Substitutions in an antibody Fv against a PqqD family protein

The target is a PqqD family protein from the Terrabacteria group, possibly a single domain of it.

Target sequence: MTFPSRQHVTVPEHVLFRELKGEAVLLNLVNECYFGLDAMGTTMWQKLTTQSTVQEAYEVLLSSYAVAPDVLQTDITRLITELVENGLLELSDG

Starting Fv: VH: QVQLVQSGAEVKKPGSSVKVSCKASGGTDSDYLYSWVRQAPGQGLEWMGRIVDFEDYRNYAQKFQGRVTITADKSTSTAYMELSSLRSEDTAVYYCARSQPFQAHNPNYKRKEVWGQGTAVTVSS VL: DIQMTQSPSSLSASVGDRVTITCRASQSVDDYLSWYQQKPGKAPKLLIYAASNLGSGVPSRFSGSGSGTDFTLTITSLQPEDFATYYCQQTGGLIYTFGQGTKVEIK

Predicted complex (target, then binder):
């Protein structure tokens, strides 16, 4: 998928999030699958789920971390793709 | 190889409560989901609810809300189901089932469930 | 709650027969549909999960198909050990529900 800059990220009701020592686990209660997030993945997820759009989350992350803009876009897109494919996030149009 | 061993059969009076235990044996402790399913004589399966033992998260079928409590003790690898205000319609075999969450991107995943042997509960005057 | 309706309630079949059991959900459950086998006096056994995936140790003569509201369990060559009751279960929501069951009997 291409970078979904204008879309909103929502967390389905059946997805549990647990953070432990800067890392996280997402559990999909419907299919009983979990997805582990390392420290950076956890930070990306937290911004994606608290900011209005993916673009806004990207801008916050870019201003907060020493990371190349294209690398960050690629990492966010990869994370969103994996999480949507496993029913752990949903994308919607504004 | 993990086995789930449930507590023994019980005979109860209407209005009382029952608490059934479900102990996992032979396995290394990990994060699990426990479900409870009952079956009245000659009838089909009925899902009662579940607990996610590492989250202490529970949800119950609407029919049992207010009467059922599902708990787990990770230190003893034991899940419990307590059903209160028993009636004759609660006469059934009560099963526990356990599953382990798997990583979402594992291409070799095959779903595996372990079931207890069942606990017969009879509610009569 | 999502209601699950199985058809037929029972059937008689011979060893070697192809058996088809259907399950209908009252609303879409995507592919979150499992099939279970239960023999008298025993706990249920998972056969199929996510509509079409075989559970661990399940023979390939069992197959599942469907999505949304209509699902099918097929046994391509019935064996003596397959005489049992079969249940579908939806897991498309937070509250799971079983179908009423289909008893497969020897003819």
């Amino acid at each position: 998928m291409t970078f979904p800059s204008r879309q909103h990220v929502t967390v389905p009701e059946h997805v549990l999030f647990r953070e432990l020592k800067g890392e996280a686990v997402l559990l999909n209660l419907v299919n009983e699958c979990y997805f582990g997030l390392d420290a950076m993945g956890t930070t990306m997820w937290q911004k994606l789920t608290t900011q209005s759009t993916v673009q806004e989350a990207y801008e916050v992350l870019l201003s907060s971390y020493a990371v190349a803009p294209d690398v960050l876009q690629t990492d966010i897109t990869r994370l969103i793709t994996e999480l949507v494919e496993n029913g752990l996030l949903e994308l919607s149009d504004g | 190889q993990v086995q789930l061993v449930q507590s023994g059969a019980e005979v109860k009076k209407p209005g009382s409560s029952v608490k059934v235990s479900c102990k996992a044996s032979g396995g290394t402790d990990s994060d699990y989901l426990y479900s409870w399913v009952r079956q009245a004589p000659g009838q089909g399966l009925e899902w009662m609810g579940r607990i996610v033992d590492f989250e202490d998260y529970r949800n119950y079928a609407q029919k049992f809300q207010g009467r059922v409590t599902i708990t787990a003790d990770k230190s003893t690898s034991t899940a419990y189901m307590e059903l209160s205000s028993l009636r004759s319609e609660d006469t059934a075999v009560y099963y526990c089932a356990r599953s382990q969450p798997f990583q979402a991107h594992n291409p070799n995943y095959k779903r595996k469930e372990v079931w207890g042997q069942g606990t017969a509960v009879t509610v009569s005057s | 709650d999502i209601q699950m309706t199985q058809s037929p309630s029972s059937l008689s079949a011979s060893v070697g027969d192809r058996v088809t059991i259907t399950c209908r959900a009252s609303q879409s459950v995507d592919d979150y549909l499992s099939w279970y086998q239960q023999k008298p006096g025993k706990a249920p056994k998972l056969l199929i999960y996510a509509a079409s995936n075989l559970g661990s140790g399940v023979p390939s003569r069992f197959s599942g198909s469907g999505s949304g509201t209509d699902f099918t369990l097929t046994i391509t060559s019935l064996q003596p050990e397959d005489f049992a009751t079969y249940y579908c279960q939806q897991t498309g929501g937070l509250i799971y529900t079983f179908g009423q069951g289909t008893k497969v009997e020897i003819k």

The site is mostly β-strand, comprising target L16 to R18, V25, L27 and E32 to G36, along with loop residues L29 to N31 and helical N86. Binder residues are marked heavy or light and numbered sequentially along each chain. All structures and effects on binding here come from computation, not experiment.

Step 1. The starting design has no reliable pose, so its contacts are unknown. What is the predicted binding outcome of heavy P101V in CDR-H3 with light L94F in CDR-L3? Result: A reduction. The pose remains uncertain, leaving no contacts to explain why. The starting design stays the running best.

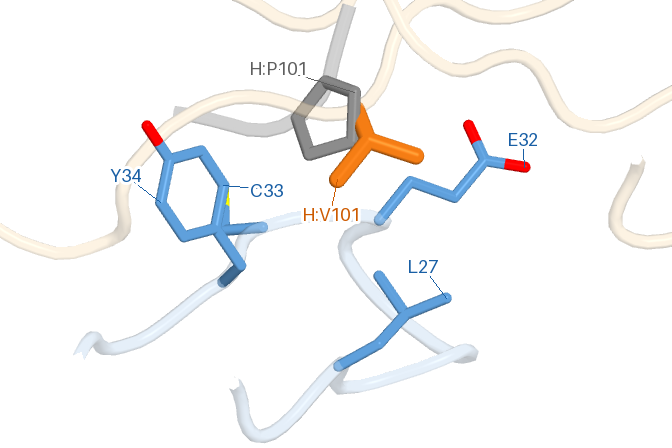
Heavy P101V is shown with target L27, E32, C33 and Y34, the old side chain gray, the new one orange and target residues blue. Throughout, dashed lines are the polar contacts of just the one model drawn; the text follows the consensus of the predictions, so the two can differ.

Step 2. Do heavy R111L in CDR-H3 and light T91F in CDR-L3, also at positions without known contacts, impair binding? Result: Yes, predicted binding is impaired. Again no dependable pose emerges, and both are dropped.

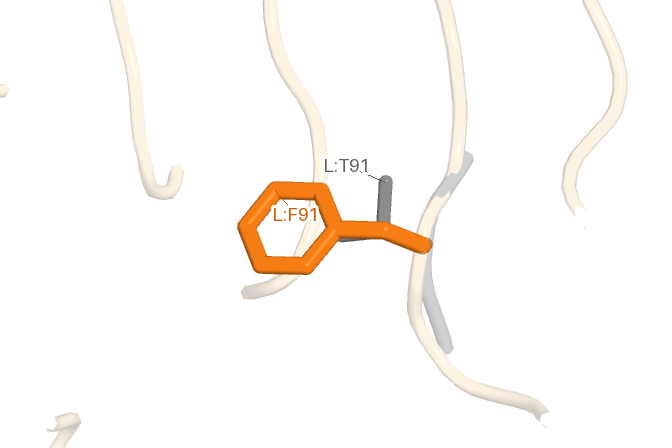
Light T91F is shown with the old binder laid onto the new pose and no target residue close enough to draw.

Step 3. What are heavy S99R and F102K, which put two positive side chains into the unplaced CDR-H3, likely to do to binding? Result: Likely enhance it. A defined pose appears, with heavy R99 forming a salt bridge to target E32 and heavy K102 making backbone-to-backbone hydrogen bonds with target E32 and Y34. Charge pairing and strand pairing plausibly anchor the loop, though neither substitution is tested alone. Both enter the running best.

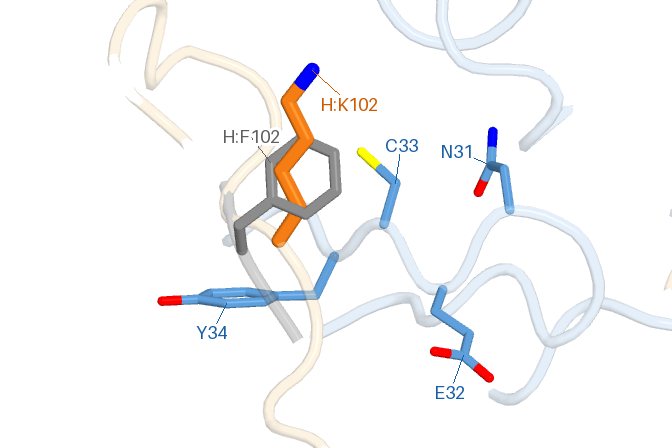
Heavy F102K is shown with target N31, E32, C33 and Y34.

Step 4. Heavy F54 in CDR-H2 covers target L16, F17, R18, V25 and L27, while light Y32 in CDR-L1 meets target V30 and N31. Are heavy F54Y and light Y32D a gain-of-affinity pair? Result: No, they reduce predicted affinity. Heavy Y54 keeps only target R18 and L27, and light D32 only V30. Added polarity may suit these largely nonpolar surfaces poorly, despite new contacts elsewhere. Neither is kept.

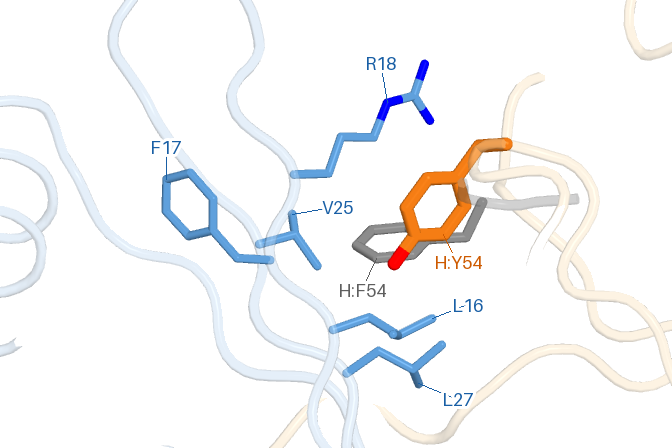
Heavy F54Y is shown with target L16, F17, R18, V25 and L27.

Step 5. In CDR-H3, heavy Q103 rests on target Y34 and heavy H105 on target F35. What is the predicted binding outcome of heavy Q103D with H105R? Result: An improvement. Both keep their partners, and heavy A104 reaches target N86, while heavy F54 leaves target L16 and F17. The loop may settle more favorably, but the contacts single out neither substitution. Both carry forward.

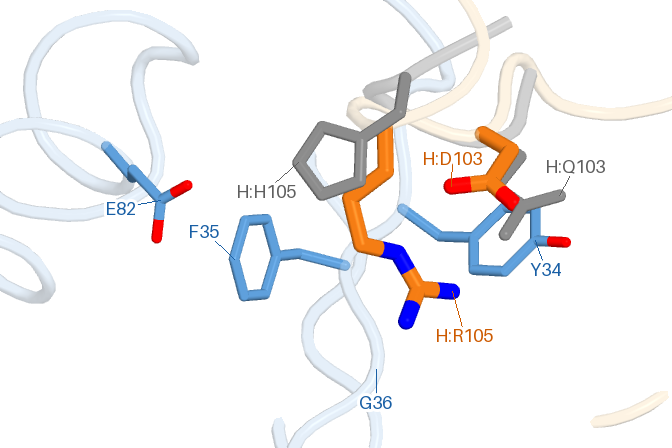
Heavy H105R and Q103D are shown with target Y34, F35, G36 and E82.

Step 6. Light Y32 lies against target V30 and N31, and light G92 in CDR-L3 grazes V30. Do light Y32R and G92Q impair binding? Result: No, predicted binding is left about intact. Light R32 retains only target V30, and light Q92 adds little contact, suggesting some tolerance at this edge. The running best is unchanged.

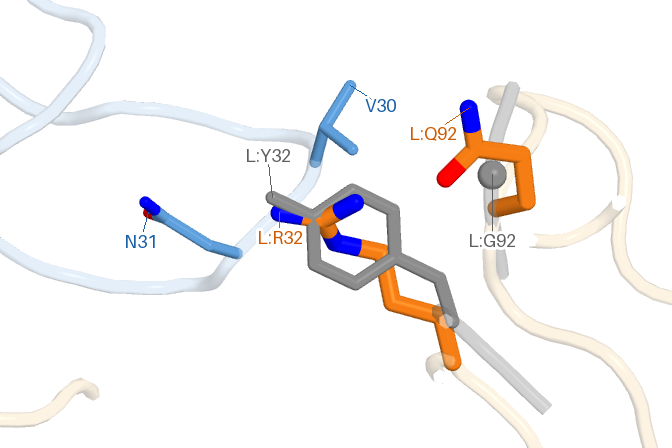
Light Y32R and G92Q are shown with target V30 and N31.

Step 7. Heavy P101 touches target Y34, and light Y32 touches target V30 and N31. What are heavy P101V and light Y32F likely to do to binding? Result: Likely diminish it. Those contacts persist and heavy V101 adds target L27, but heavy R50 loses target L29 and heavy A104 loses target N86. The fit may shift unfavorably, though the cause is unclear. Both are discarded.

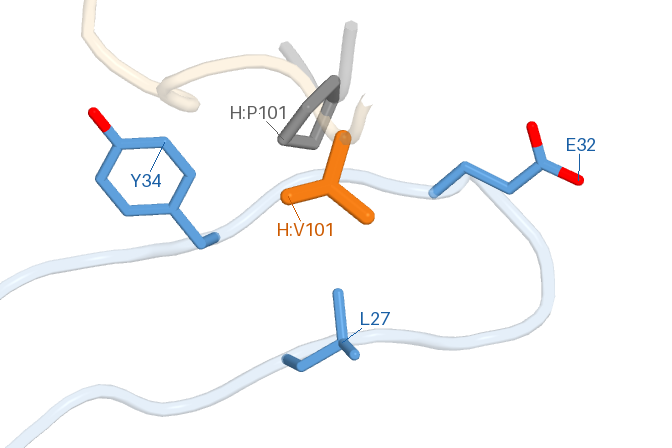
Heavy P101V is shown with target L27, E32 and Y34.

Step 8. Heavy D56 in CDR-H2 has no lasting contact with the target. Is heavy D56N a gain-of-affinity substitution? Result: No, predicted affinity is essentially unchanged. Asparagine finds no steady partner either, so the charge here probably matters little. Heavy D56 stays.

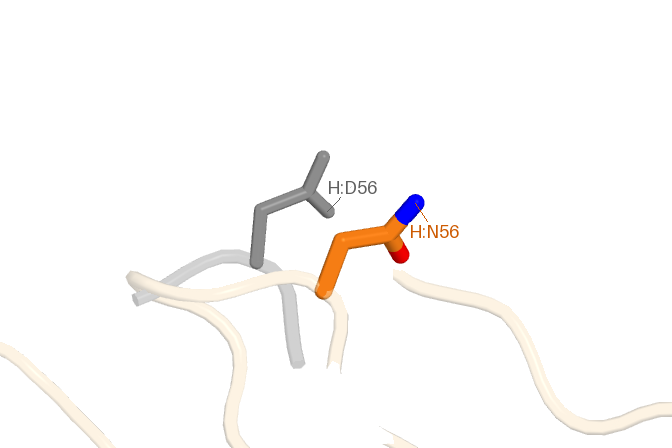
Heavy D56N is shown with no target residue near enough to draw.

Step 9. Heavy V52 in CDR-H2 contacts target L27, and heavy D103 contacts target Y34. What is the predicted binding outcome of heavy V52L with D103Y? Result: A large reduction. Heavy L52 adds target L29 and heavy Y103 stays on target Y34. Among other shifts, heavy R50 parts from target L29 and heavy A104 from target N86. The extra bulk may displace neighbors, but the contacts do not explain so large a drop. Neither is retained.

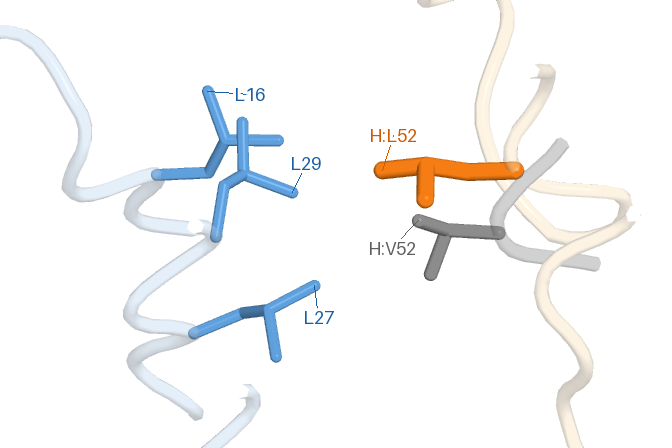
Heavy V52L is shown with target L16, L27 and L29.

Step 10. Heavy L33 in CDR-H1 sits against target E32, and heavy P101 against target Y34. Do heavy L33R and P101K impair binding? Result: Yes, modelled binding is impaired. Heavy R33 gains a salt bridge to target E32 and a hydrogen bond to its backbone, and both new residues touch target Y34. However, heavy K102 loses its backbone bond to target E32, and heavy D103 leaves target Y34. More positive charge in an already basic region may disturb the strand pairing. The running best stands.

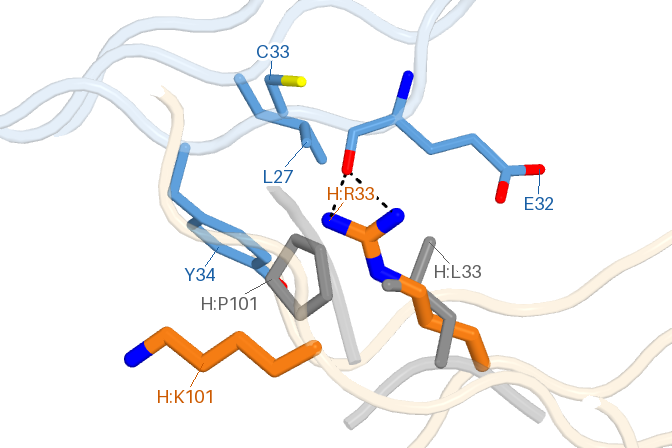
Heavy L33R and P101K are shown with target L27, E32, C33 and Y34.

Step 11. Heavy D103 meets target Y34, and light Y32 meets target V30 and N31. What are heavy D103S and light Y32F likely to do to binding? Result: Likely diminish it. The pair removes a charge and a ring hydroxyl yet keeps the same partners, so the contacts do not explain the decline. Both are dropped.

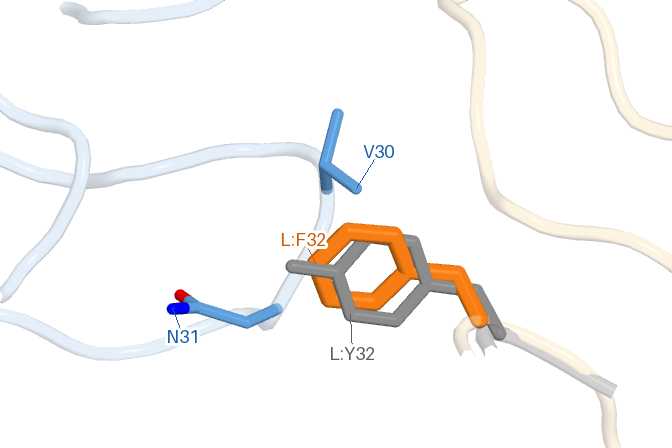
Light Y32F is shown with target V30 and N31.

Step 12. Heavy D31 in CDR-H1 has no consistent partner on the target. Is heavy D31I a gain-of-affinity substitution? Result: Yes, predicted affinity improves greatly. Heavy I31 packs against target Y34, and heavy P101 extends to target L27 and E32. Trading a carboxylate for a branched hydrocarbon probably helps bury the tyrosine ring. The gain comes even though heavy R50 loses target L29, so that contact appears dispensable. Heavy I31 joins the running best.

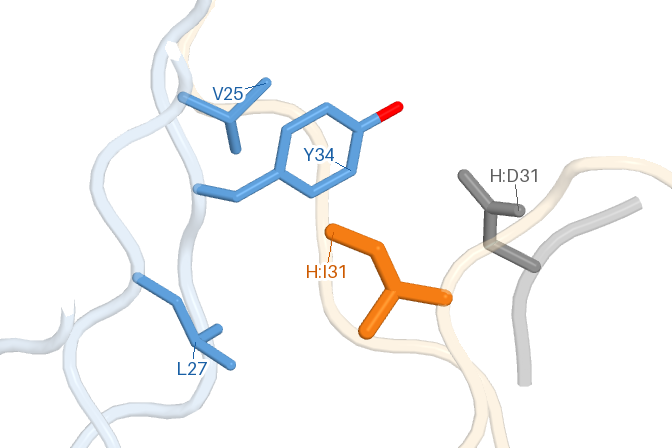
Heavy D31I is shown with target V25, L27 and Y34.

Step 13. Heavy L33 touches target E32, and heavy E55 in CDR-H2 touches only target R18. What is the predicted binding outcome of heavy L33F with E55F? Result: An improvement. Heavy F33 adds target L27, while heavy F55 spreads over target L16, F17, R18, V25 and L27. The rings likely cover this nonpolar strand face more fully, although their separate shares are unknown. Both carry forward.

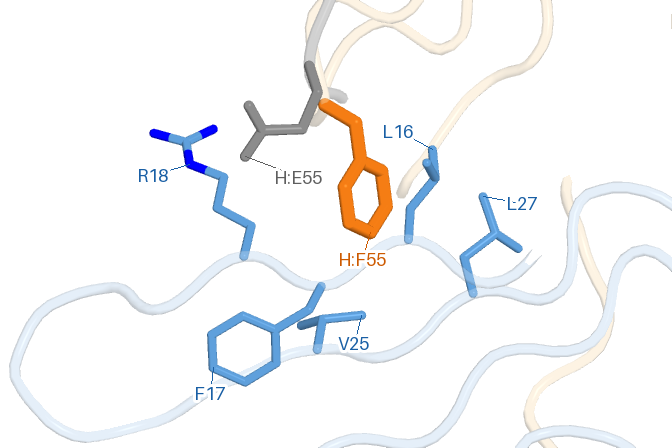
Heavy E55F is shown with target L16, F17, R18, V25 and L27.

Step 14. Light G92 only brushes target V30. Does light G92L impair binding? Result: No, computed binding is about the same. Leucine also makes just a glancing contact, suggesting there is little surface to bury from here. The glycine stays.

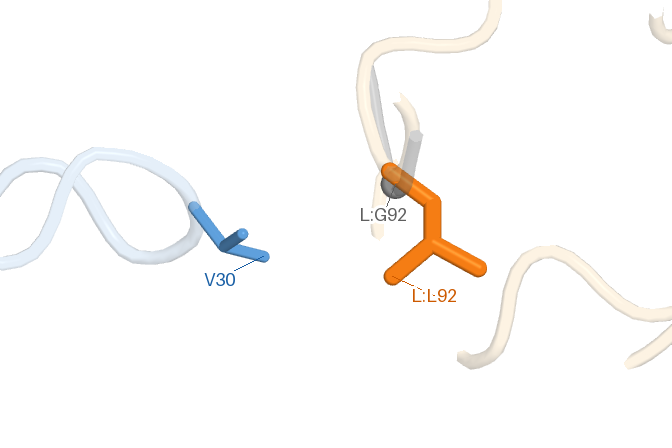
Light G92L is shown with target V30.

Step 15. Heavy Y57 in CDR-H2 lies on target L16 and L29, and heavy P101 on target L27, E32 and Y34. What are heavy Y57N and P101A likely to do to binding? Result: Likely very little. Heavy N57 keeps both leucines, while heavy A101 holds only target Y34. New packing of heavy F33 on target L29 and heavy R99 on target E32 may compensate. Neither is adopted.

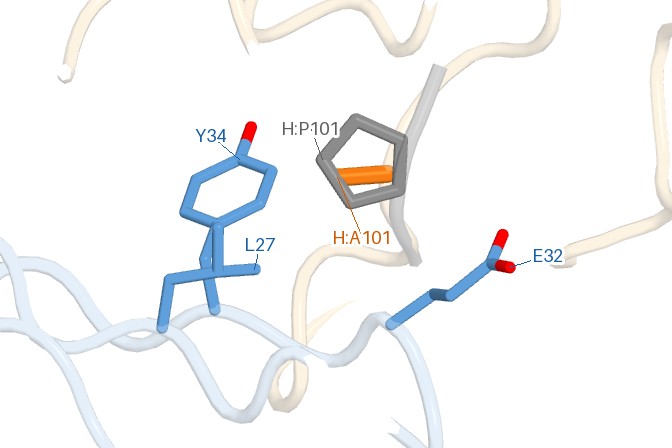
Heavy P101A is shown with target L27, E32 and Y34.

Step 16. Heavy F55 spans target L16, F17, R18, V25 and L27, and heavy D103 touches target Y34. Are heavy F55L and D103R a gain-of-affinity pair? Result: No, they reduce predicted affinity. Heavy L55 gains a backbone hydrogen bond to target R18 but gives up F17 and V25. Heavy R103 stays on target Y34, while heavy R105 moves from target F35 to E82. Thinner coverage or repulsion between the heavy-chain arginines could be responsible. Both are discarded.

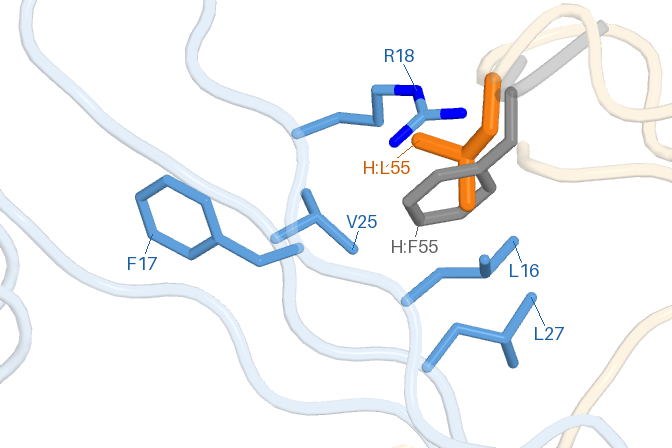
Heavy F55L is shown with target L16, F17, R18, V25 and L27.

Step 17. Heavy F33 contacts target L27 and E32, while heavy F54 rests on target R18 and V25 and hydrogen-bonds to R18 through its backbone. What is the predicted binding outcome of heavy F33W with F54D? Result: A reduction. Heavy W33 adds target L29, but heavy D54 keeps only the hydrogen bond and forms no salt bridge with target R18. Lost ring packing is a plausible cause, though the tryptophan may contribute. Neither is kept.

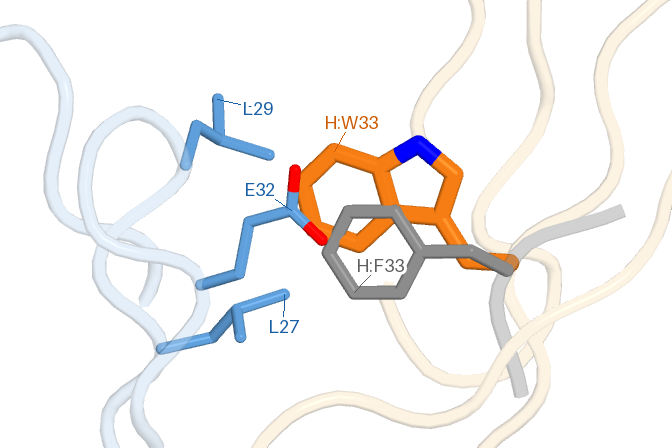
Heavy F33W is shown with target L27, L29 and E32.

Step 18. Heavy I31 meets target Y34, and heavy F55 covers target L16, F17, R18, V25 and L27. Do heavy I31M and F55W impair binding? Result: Yes, predicted binding is impaired. Both keep their partners, and heavy W55 adds target Y34 and a hydrogen bond to the V25 backbone, while heavy P101 loses target E32. Methionine's flexibility or tryptophan's bulk may cost more than the additions return. The running best stands.

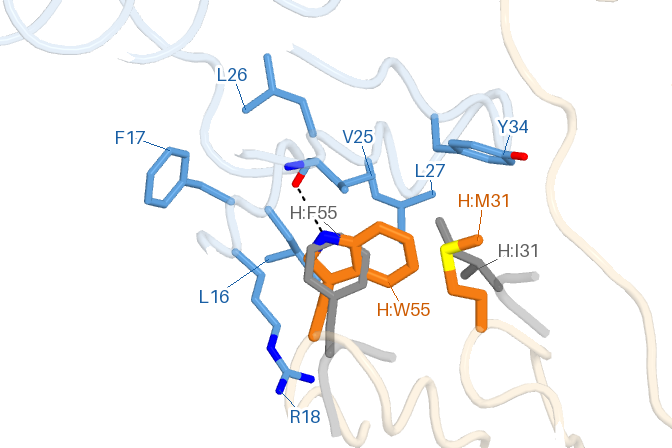
Heavy F55W and I31M are shown with target L16 to R18, V25 to L27 and Y34.

The overall best is the design from step 13, carrying heavy D31I, L33F, E55F, S99R, F102K, Q103D and H105R. It has a confidently modelled interface and is predicted to bind far better than the start.

Final Fv: VH: QVQLVQSGAEVKKPGSSVKVSCKASGGTDSIYFYSWVRQAPGQGLEWMGRIVDFFDYRNYAQKFQGRVTITADKSTSTAYMELSSLRSEDTAVYYCARRQPKDARNPNYKRKEVWGQGTAVTVSS VL: DIQMTQSPSSLSASVGDRVTITCRASQSVDDYLSWYQQKPGKAPKLLIYAASNLGSGVPSRFSGSGSGTDFTLTITSLQPEDFATYYCQQTGGLIYTFGQGTKVEIK

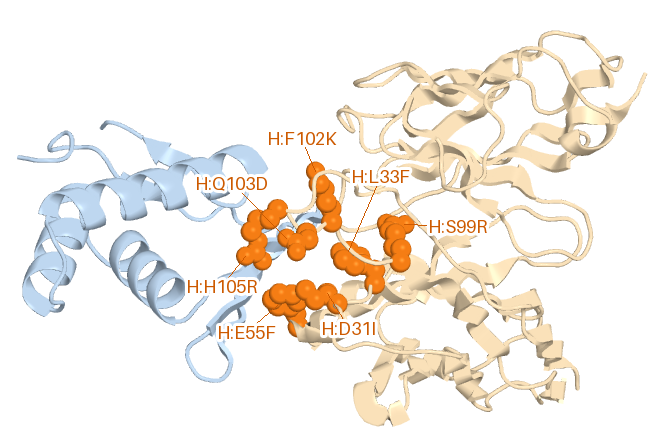
The final complex is shown with the target pale blue, the binder pale orange and side chains that differ from the start as orange spheres.

What does this target want from a binder? The predictions favor hydrophobic cover from the heavy chain. Isoleucine at heavy 31, against target Y34, has the clearest individual support. Phenylalanines at heavy 33, 54 and 55 together cover the strand face formed by target L16, F17, R18, V25 and L27.

They also favor a CDR-H3 that pairs with the target's strand through the backbones of heavy K102 and A104, with heavy R99 and R111 forming salt bridges to target E32. Heavy P101 and D103 lie against target Y34, and heavy R105 against target F35. Light Y32 and L94 meet the target's L29 to N31 loop, while the changes tried at light 92 and heavy 56 make little difference.

The predictions disfavor more polar residues at heavy 54, leucine or tryptophan in place of heavy F55, added positive charge at heavy 33 and 101, and replacing heavy D103, especially with tyrosine alongside leucine at heavy 52. These cautions all rest on paired substitutions, so the share of each position remains uncertain.